Q: What surface of the target does this antibody Fv cover?

A: It lies across several strands of the copper chaperone PCu(A)C from Rheinheimera, a face rich in methionine and histidine, and reaches the neighbouring loops. All structures and changes in binding here are predictions, not measurements.

Q: These are the starting sequences, each numbered sequentially along its chain rather than by an antibody scheme.

Target: MRRFIFITAFVASFQSMATDIEIINATVRQPLPERTVSAGYFSIINTSSQAANLVAASSPWFEKVELHQHSYVDGMMRMEHVDGIVVAPNQTVHLQPGGLHLMLFTPKQPLQLDQRVPIELVFENGQKISVAAVVTKIPKQ

Starting design: VH: QVQLQQWGAGLLKPSETLSLTCAVYGGPFKYYVWSWIRQPPGKGLEWIGEIYLKGKINYNPSLKSRVTMSVDTSKNQFSLKVSSVTAADTAVYFCARKIFTMDHIDVWGKGTTVTVSS VL: QSVLTQPPSASGTPGQRVSISCSGSSSNIGGGSVWWYQQLPGTAPKLLIFSNNKRPSGVPDRFSGSKSGTSASLAISGLRSEDEADYYCAAIDIDLDVYVFGTGTKVTVL

How would you describe the impact of light I92Y on binding?

A: Positive, most likely. In CDR-L3, Ile92 only grazes target Arg29 and Leu32, whereas tyrosine rests against target Leu32 and Pro33. Its broad ring probably covers this nonpolar stretch of loop better, though contacts also shift elsewhere. This variant becomes the best design so far.

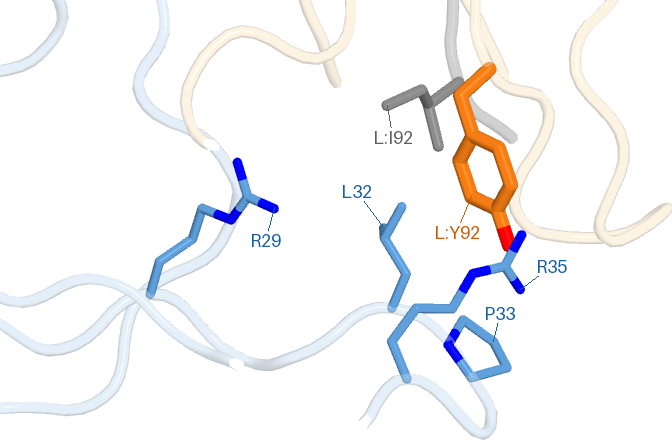
Light I92Y, with the old side chain gray, the new one orange, and target Arg29, Leu32, Pro33 and Arg35 blue. Only one of the repeated predictions is pictured each time, with dashes for its possible hydrogen bonds; the text follows the consensus of the predictions, so the two can differ.

Q: Are heavy Y32F and F100L together likely to harm binding?

A: Yes, likely very harmful. Tyr32 in CDR-H1 hydrogen-bonds to the backbone of target Met79, and Phe100 in CDR-H3 sits on target Val37, Ser38 and Met103. The variant has no reliable pose, and the missing hydroxyl, the missing ring or both could be responsible.

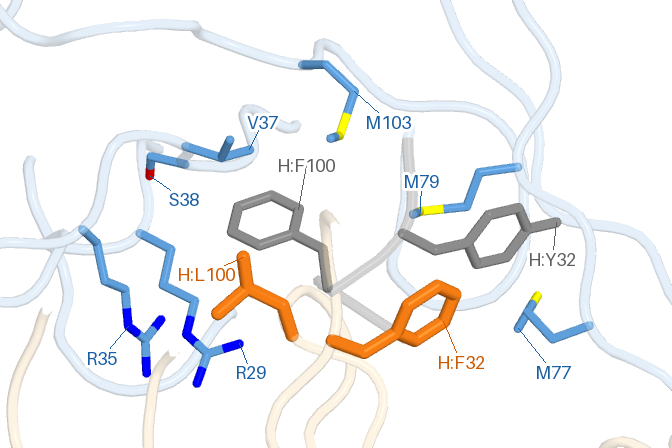
Heavy F100L and Y32F near target Val37, Ser38, Met79 and Met103.

Q: Would heavy L53Q make a stronger or weaker binder?

A: Much weaker, by prediction. Leu53 in CDR-H2 leans on target Val37, and a polar amide probably suits that hydrophobic spot poorly. Where the glutamine would sit is uncertain.

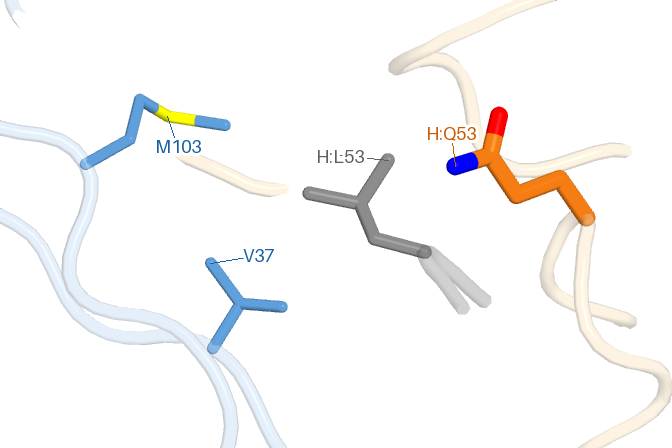
Heavy L53Q, overlaid on the earlier pose, beside target Val37 and Met103.

Q: What impact does heavy N58G have?

A: Strongly negative, most likely. Asn58 in CDR-H2 lies against target Arg35. Glycine removes that side chain and may loosen the backbone, though the variant cannot be placed well enough to tell.

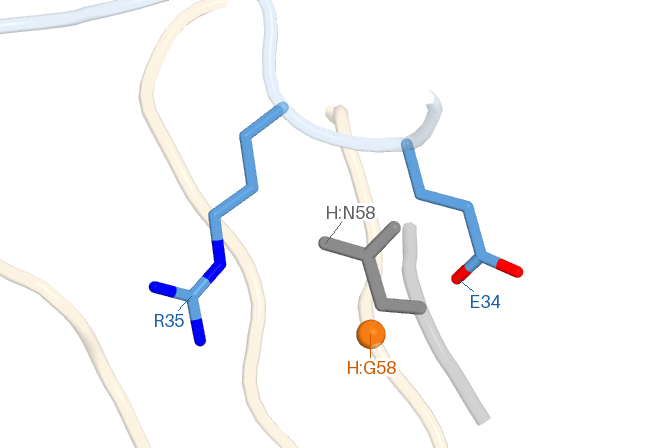
Heavy N58G beside target Glu34 and Arg35.

Q: Is heavy Y52L with heavy T101G likely to be harmful?

A: Yes, likely severely so. Tyr52 in CDR-H2 covers target Arg35 and Val37. Thr101 in CDR-H3 hydrogen-bonds to target His70, touches target His101, and bonds through its backbone to target Arg29. No dependable complex emerges, so the cost of losing the ring cannot be separated from that of losing the threonine side chain.

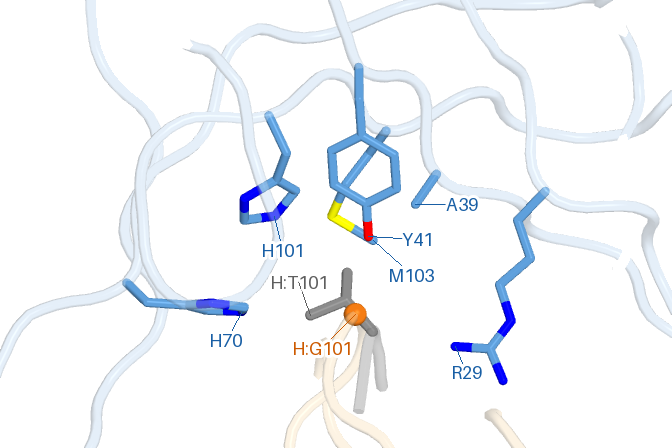
Heavy T101G among target Arg29, His70, His101 and their neighbours.

Q: Would heavy N58D plus M102N be stronger or weaker?

A: Far weaker, in the prediction. Heavy Met102 in CDR-H3 nestles against target His70, Met77 and Gly98, where a shorter, polar asparagine may fit badly. Aspartate at heavy 58 might seem a natural partner for target Arg35, but the pose is too uncertain to judge either change.

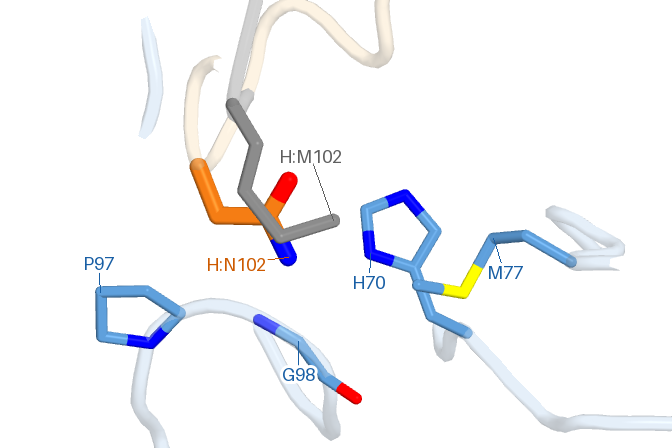
Heavy M102N with target His70, Met77, Pro97 and Gly98.

Q: How would you describe the impact of light Y99T?

A: Negligible, most likely. Tyr99 in CDR-L3 only brushes target Leu32 and Arg35, and threonine makes no lasting contact. Heavy-chain contacts around that target loop rearrange, with both gains and losses. The ring appears to contribute little, and the change is not kept.

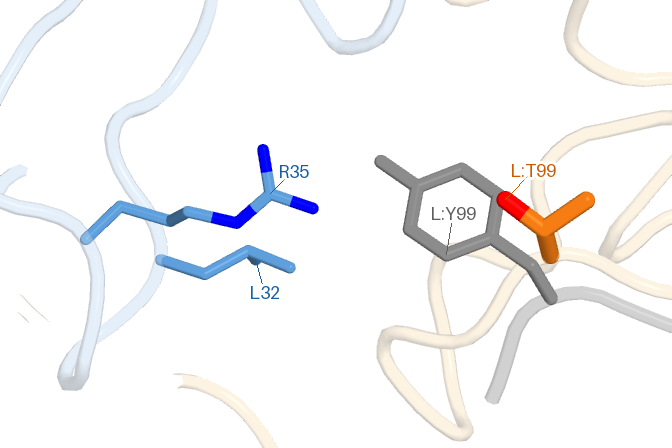
Light Y99T near target Leu32 and Arg35.

Q: Is heavy L53I likely to hurt binding?

A: No, likely neutral. Isoleucine keeps the contact with target Val37 and also reaches target Met103 and Phe105, without a clear benefit. Set beside the glutamine result, this suggests that hydrophobic character matters more here than exact shape. Leucine stays.

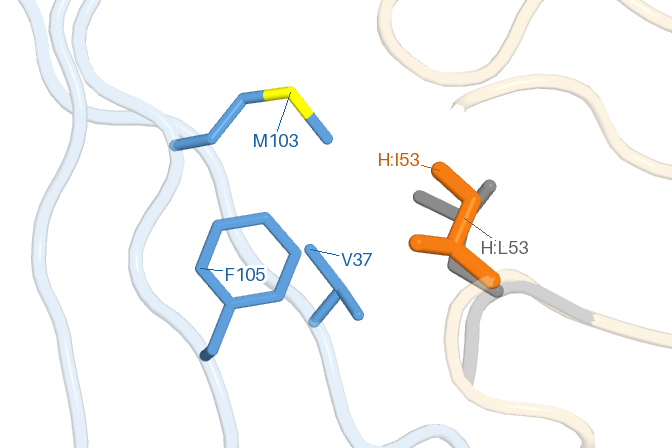
Heavy L53I with target Val37, Met103 and Phe105.

Q: If heavy G55D were made, would you call the result stronger or weaker?

A: Much stronger, as modelled. Gly55 in CDR-H2 has no stable contact. Aspartate settles against target Arg35 and Thr36 and hydrogen-bonds to both the backbone and side chain of Thr36. A short carboxylate is a good acceptor for those groups and probably anchors the two loops together. It joins light I92Y in the best design so far.

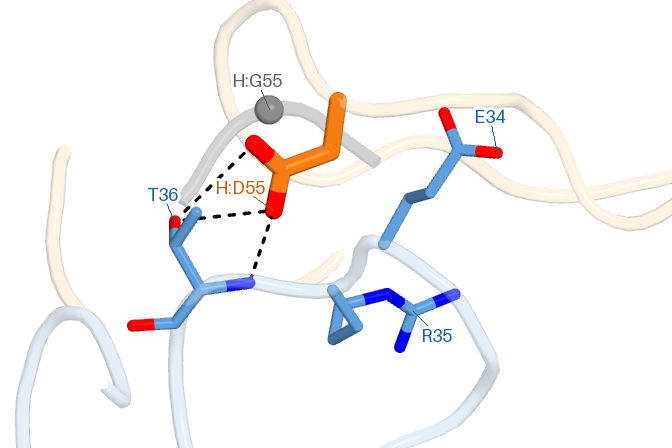
Heavy G55D, with the old binder overlaid on the new pose, beside target Glu34, Arg35 and Thr36.

Q: What is the impact of heavy R97L with light D97Q?

A: Very negative, most likely. Heavy Arg97 in CDR-H3 hydrogen-bonds to the backbone of target Met77. Light Asp97 in CDR-L3 touches target Leu32 and forms a salt bridge with target Lys137. A leucine side chain cannot donate that bond and glutamine lacks the charge, so either may contribute, but there is no trustworthy pose to inspect.

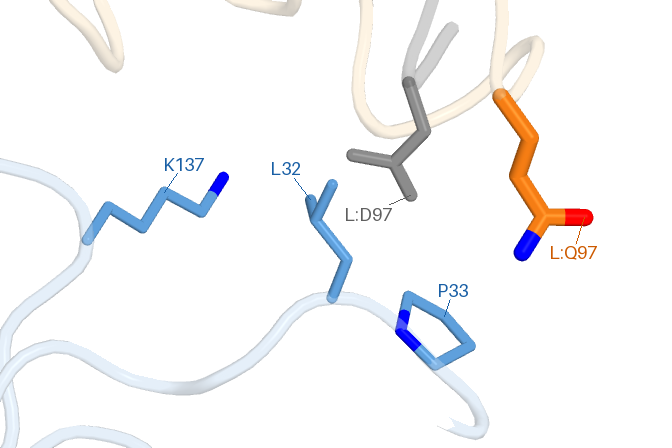
Light D97Q near target Leu32, Pro33 and Lys137.

Q: Is heavy R97S alone likely to be harmful?

A: Yes, likely by a wide margin, and the binding geometry is unresolved. Serine is polar but probably too short to reach the backbone of target Met77. Both variants that replace this arginine are consistent with a need for a long hydrogen-bond donor.

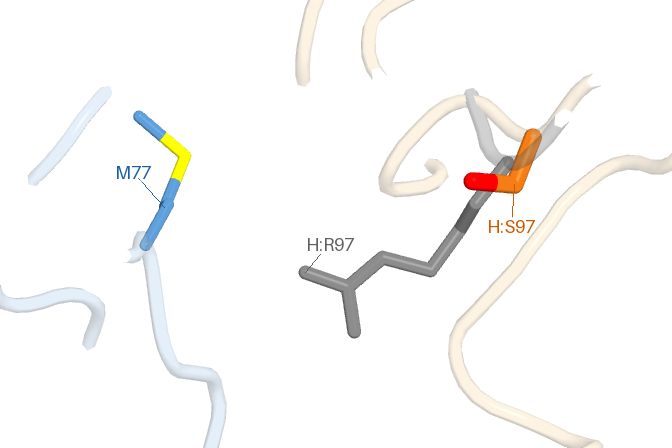
Heavy R97S beside target Met77.

Q: Would heavy N58V bind more strongly or more weakly?

A: More weakly, by prediction. In the best design so far, heavy Asn58 rests on target Leu32, and valine does the same. Heavy Tyr31 trades target Met103 for Met79, but the contacts do not clearly explain the decline.

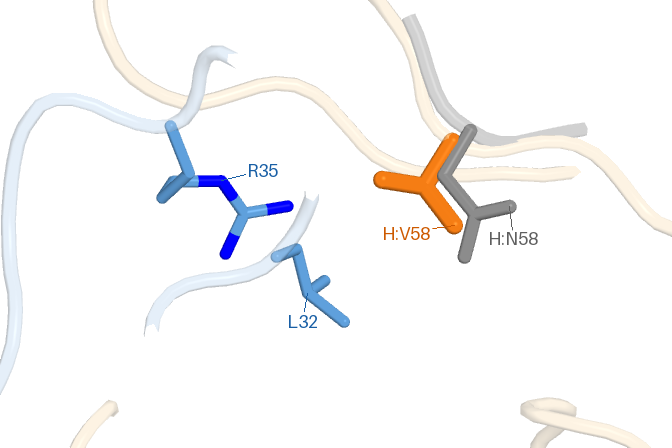
Heavy N58V with target Leu32 and Arg35.

Q: How would you describe the impact of light G31Y plus F50V?

A: Sharply negative, most likely. Gly31 in CDR-L1 just skims target Ile138, while framework Phe50 meets target Met77. Tyrosine might crowd the loop, or valine might fall short of the methionine. Without a credible pose, both remain guesses.

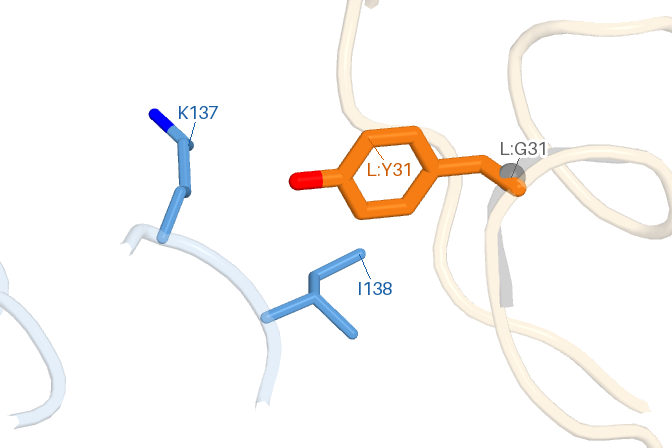
Light G31Y, overlaid on the earlier pose, near target Lys137 and Ile138.

Q: Is heavy Y52L with light S51D likely to do harm?

A: Yes, likely a great deal. Light Ser51 in CDR-L2 has no persistent target contact, whereas heavy Tyr52 lies over target Arg35 and Val37. Both variants containing Y52L lack a reliable pose, which casts suspicion on losing the ring, although neither isolates it.

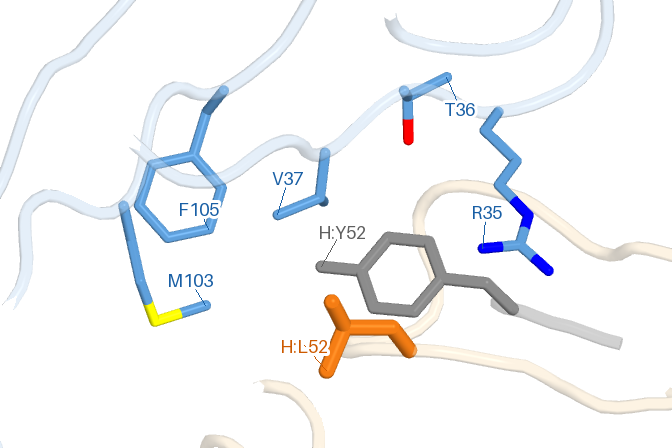
Heavy Y52L among target Arg35, Thr36, Val37, Met103 and Phe105.

Q: Would heavy Y31H with Y32F give a stronger or weaker binder?

A: A far weaker one is expected. Heavy Tyr31 hydrogen-bonds to target Glu66, and histidine loses that bond while staying against target His68 and Phe105. Heavy Phe32 loses the bond to the backbone of target Met79 and makes only glancing contact. The tyrosine hydroxyls in CDR-H1 seem important, though their separate shares are unknown.

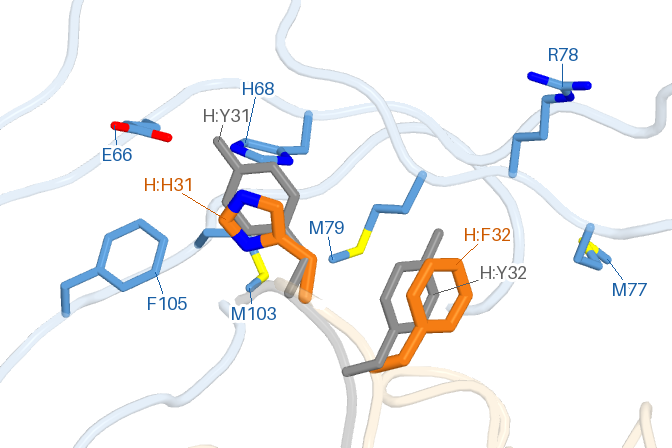
Heavy Y31H and Y32F near target Glu66, His68, Met79 and Phe105.

Q: What impact do light S33G and Y92I have together?

A: Positive, most likely, and both are kept. Neither serine nor glycine at light 33, in CDR-L1, holds a target contact. Light Tyr92 by now only grazes target Leu32, and the restored isoleucine scarcely reaches target Arg29. The contacts do not explain the gain, and neither change can take the credit alone. The tyrosine's earlier advantage may depend on the surrounding sequence.

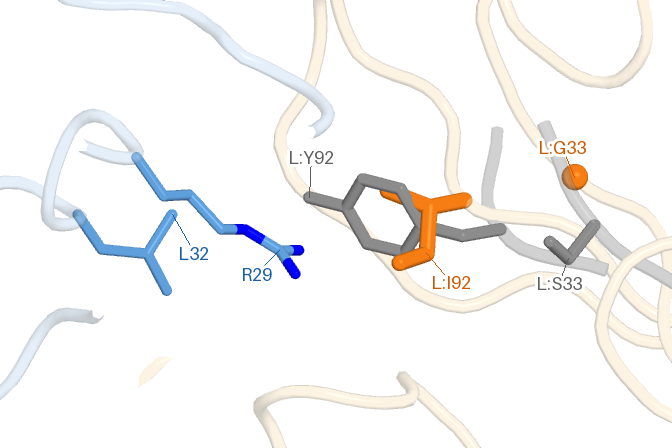
Light Y92I and S33G with target Arg29 and Leu32.

Q: Which design ranks best overall?

A: That last variant, which is predicted to bind far better than the start. It differs from it only by heavy G55D and light S33G.

Final design: VH: QVQLQQWGAGLLKPSETLSLTCAVYGGPFKYYVWSWIRQPPGKGLEWIGEIYLKDKINYNPSLKSRVTMSVDTSKNQFSLKVSSVTAADTAVYFCARKIFTMDHIDVWGKGTTVTVSS VL: QSVLTQPPSASGTPGQRVSISCSGSSSNIGGGGVWWYQQLPGTAPKLLIFSNNKRPSGVPDRFSGSKSGTSASLAISGLRSEDEADYYCAAIDIDLDVYVFGTGTKVTVL

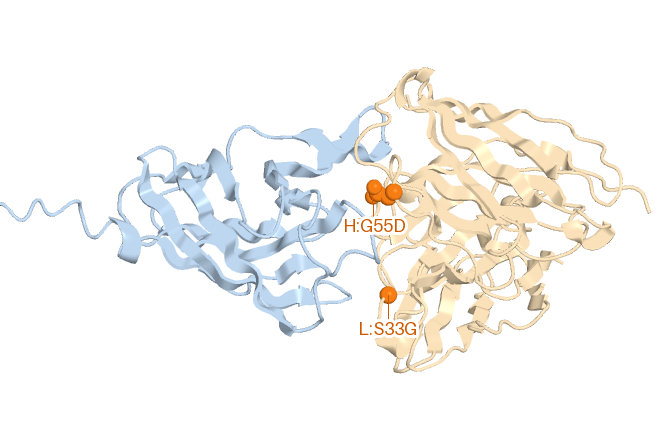
The whole final complex, with the target pale blue, the binder pale orange, and side chains that differ from the start as orange spheres.

Q: What does this target want from a binder?

A: The predictions favor hydrophobic cover over the strands, bordered by well-placed polar groups. Heavy Ile99, Phe100 and Met102 supply the cover, over target Val37, Met77, Met79 and Met103. Around them, tyrosines at heavy 31 and 32 bond to target Glu66 and the Met79 backbone, heavy Thr101 to target His70, and the long heavy Arg97 to the target Met77 backbone.

At the target loop from Leu32 to Thr36, the clearest predicted gain is aspartate at heavy 55, alongside tyrosine at heavy 52, leucine or isoleucine at heavy 53, and asparagine at heavy 58. Acidic side chains meet the target's basic ones: heavy Glu50 pairs with Arg35, heavy Asp103 with Arg29, and light Asp97 with Lys137. Light 92 and 99 appear more tolerant.

The predictions argue against glutamine at heavy 53, glycine or valine at heavy 58, and shortening heavy Arg97. They also discourage stripping rings or hydroxyls from the central heavy-chain contacts, though that evidence comes from paired changes.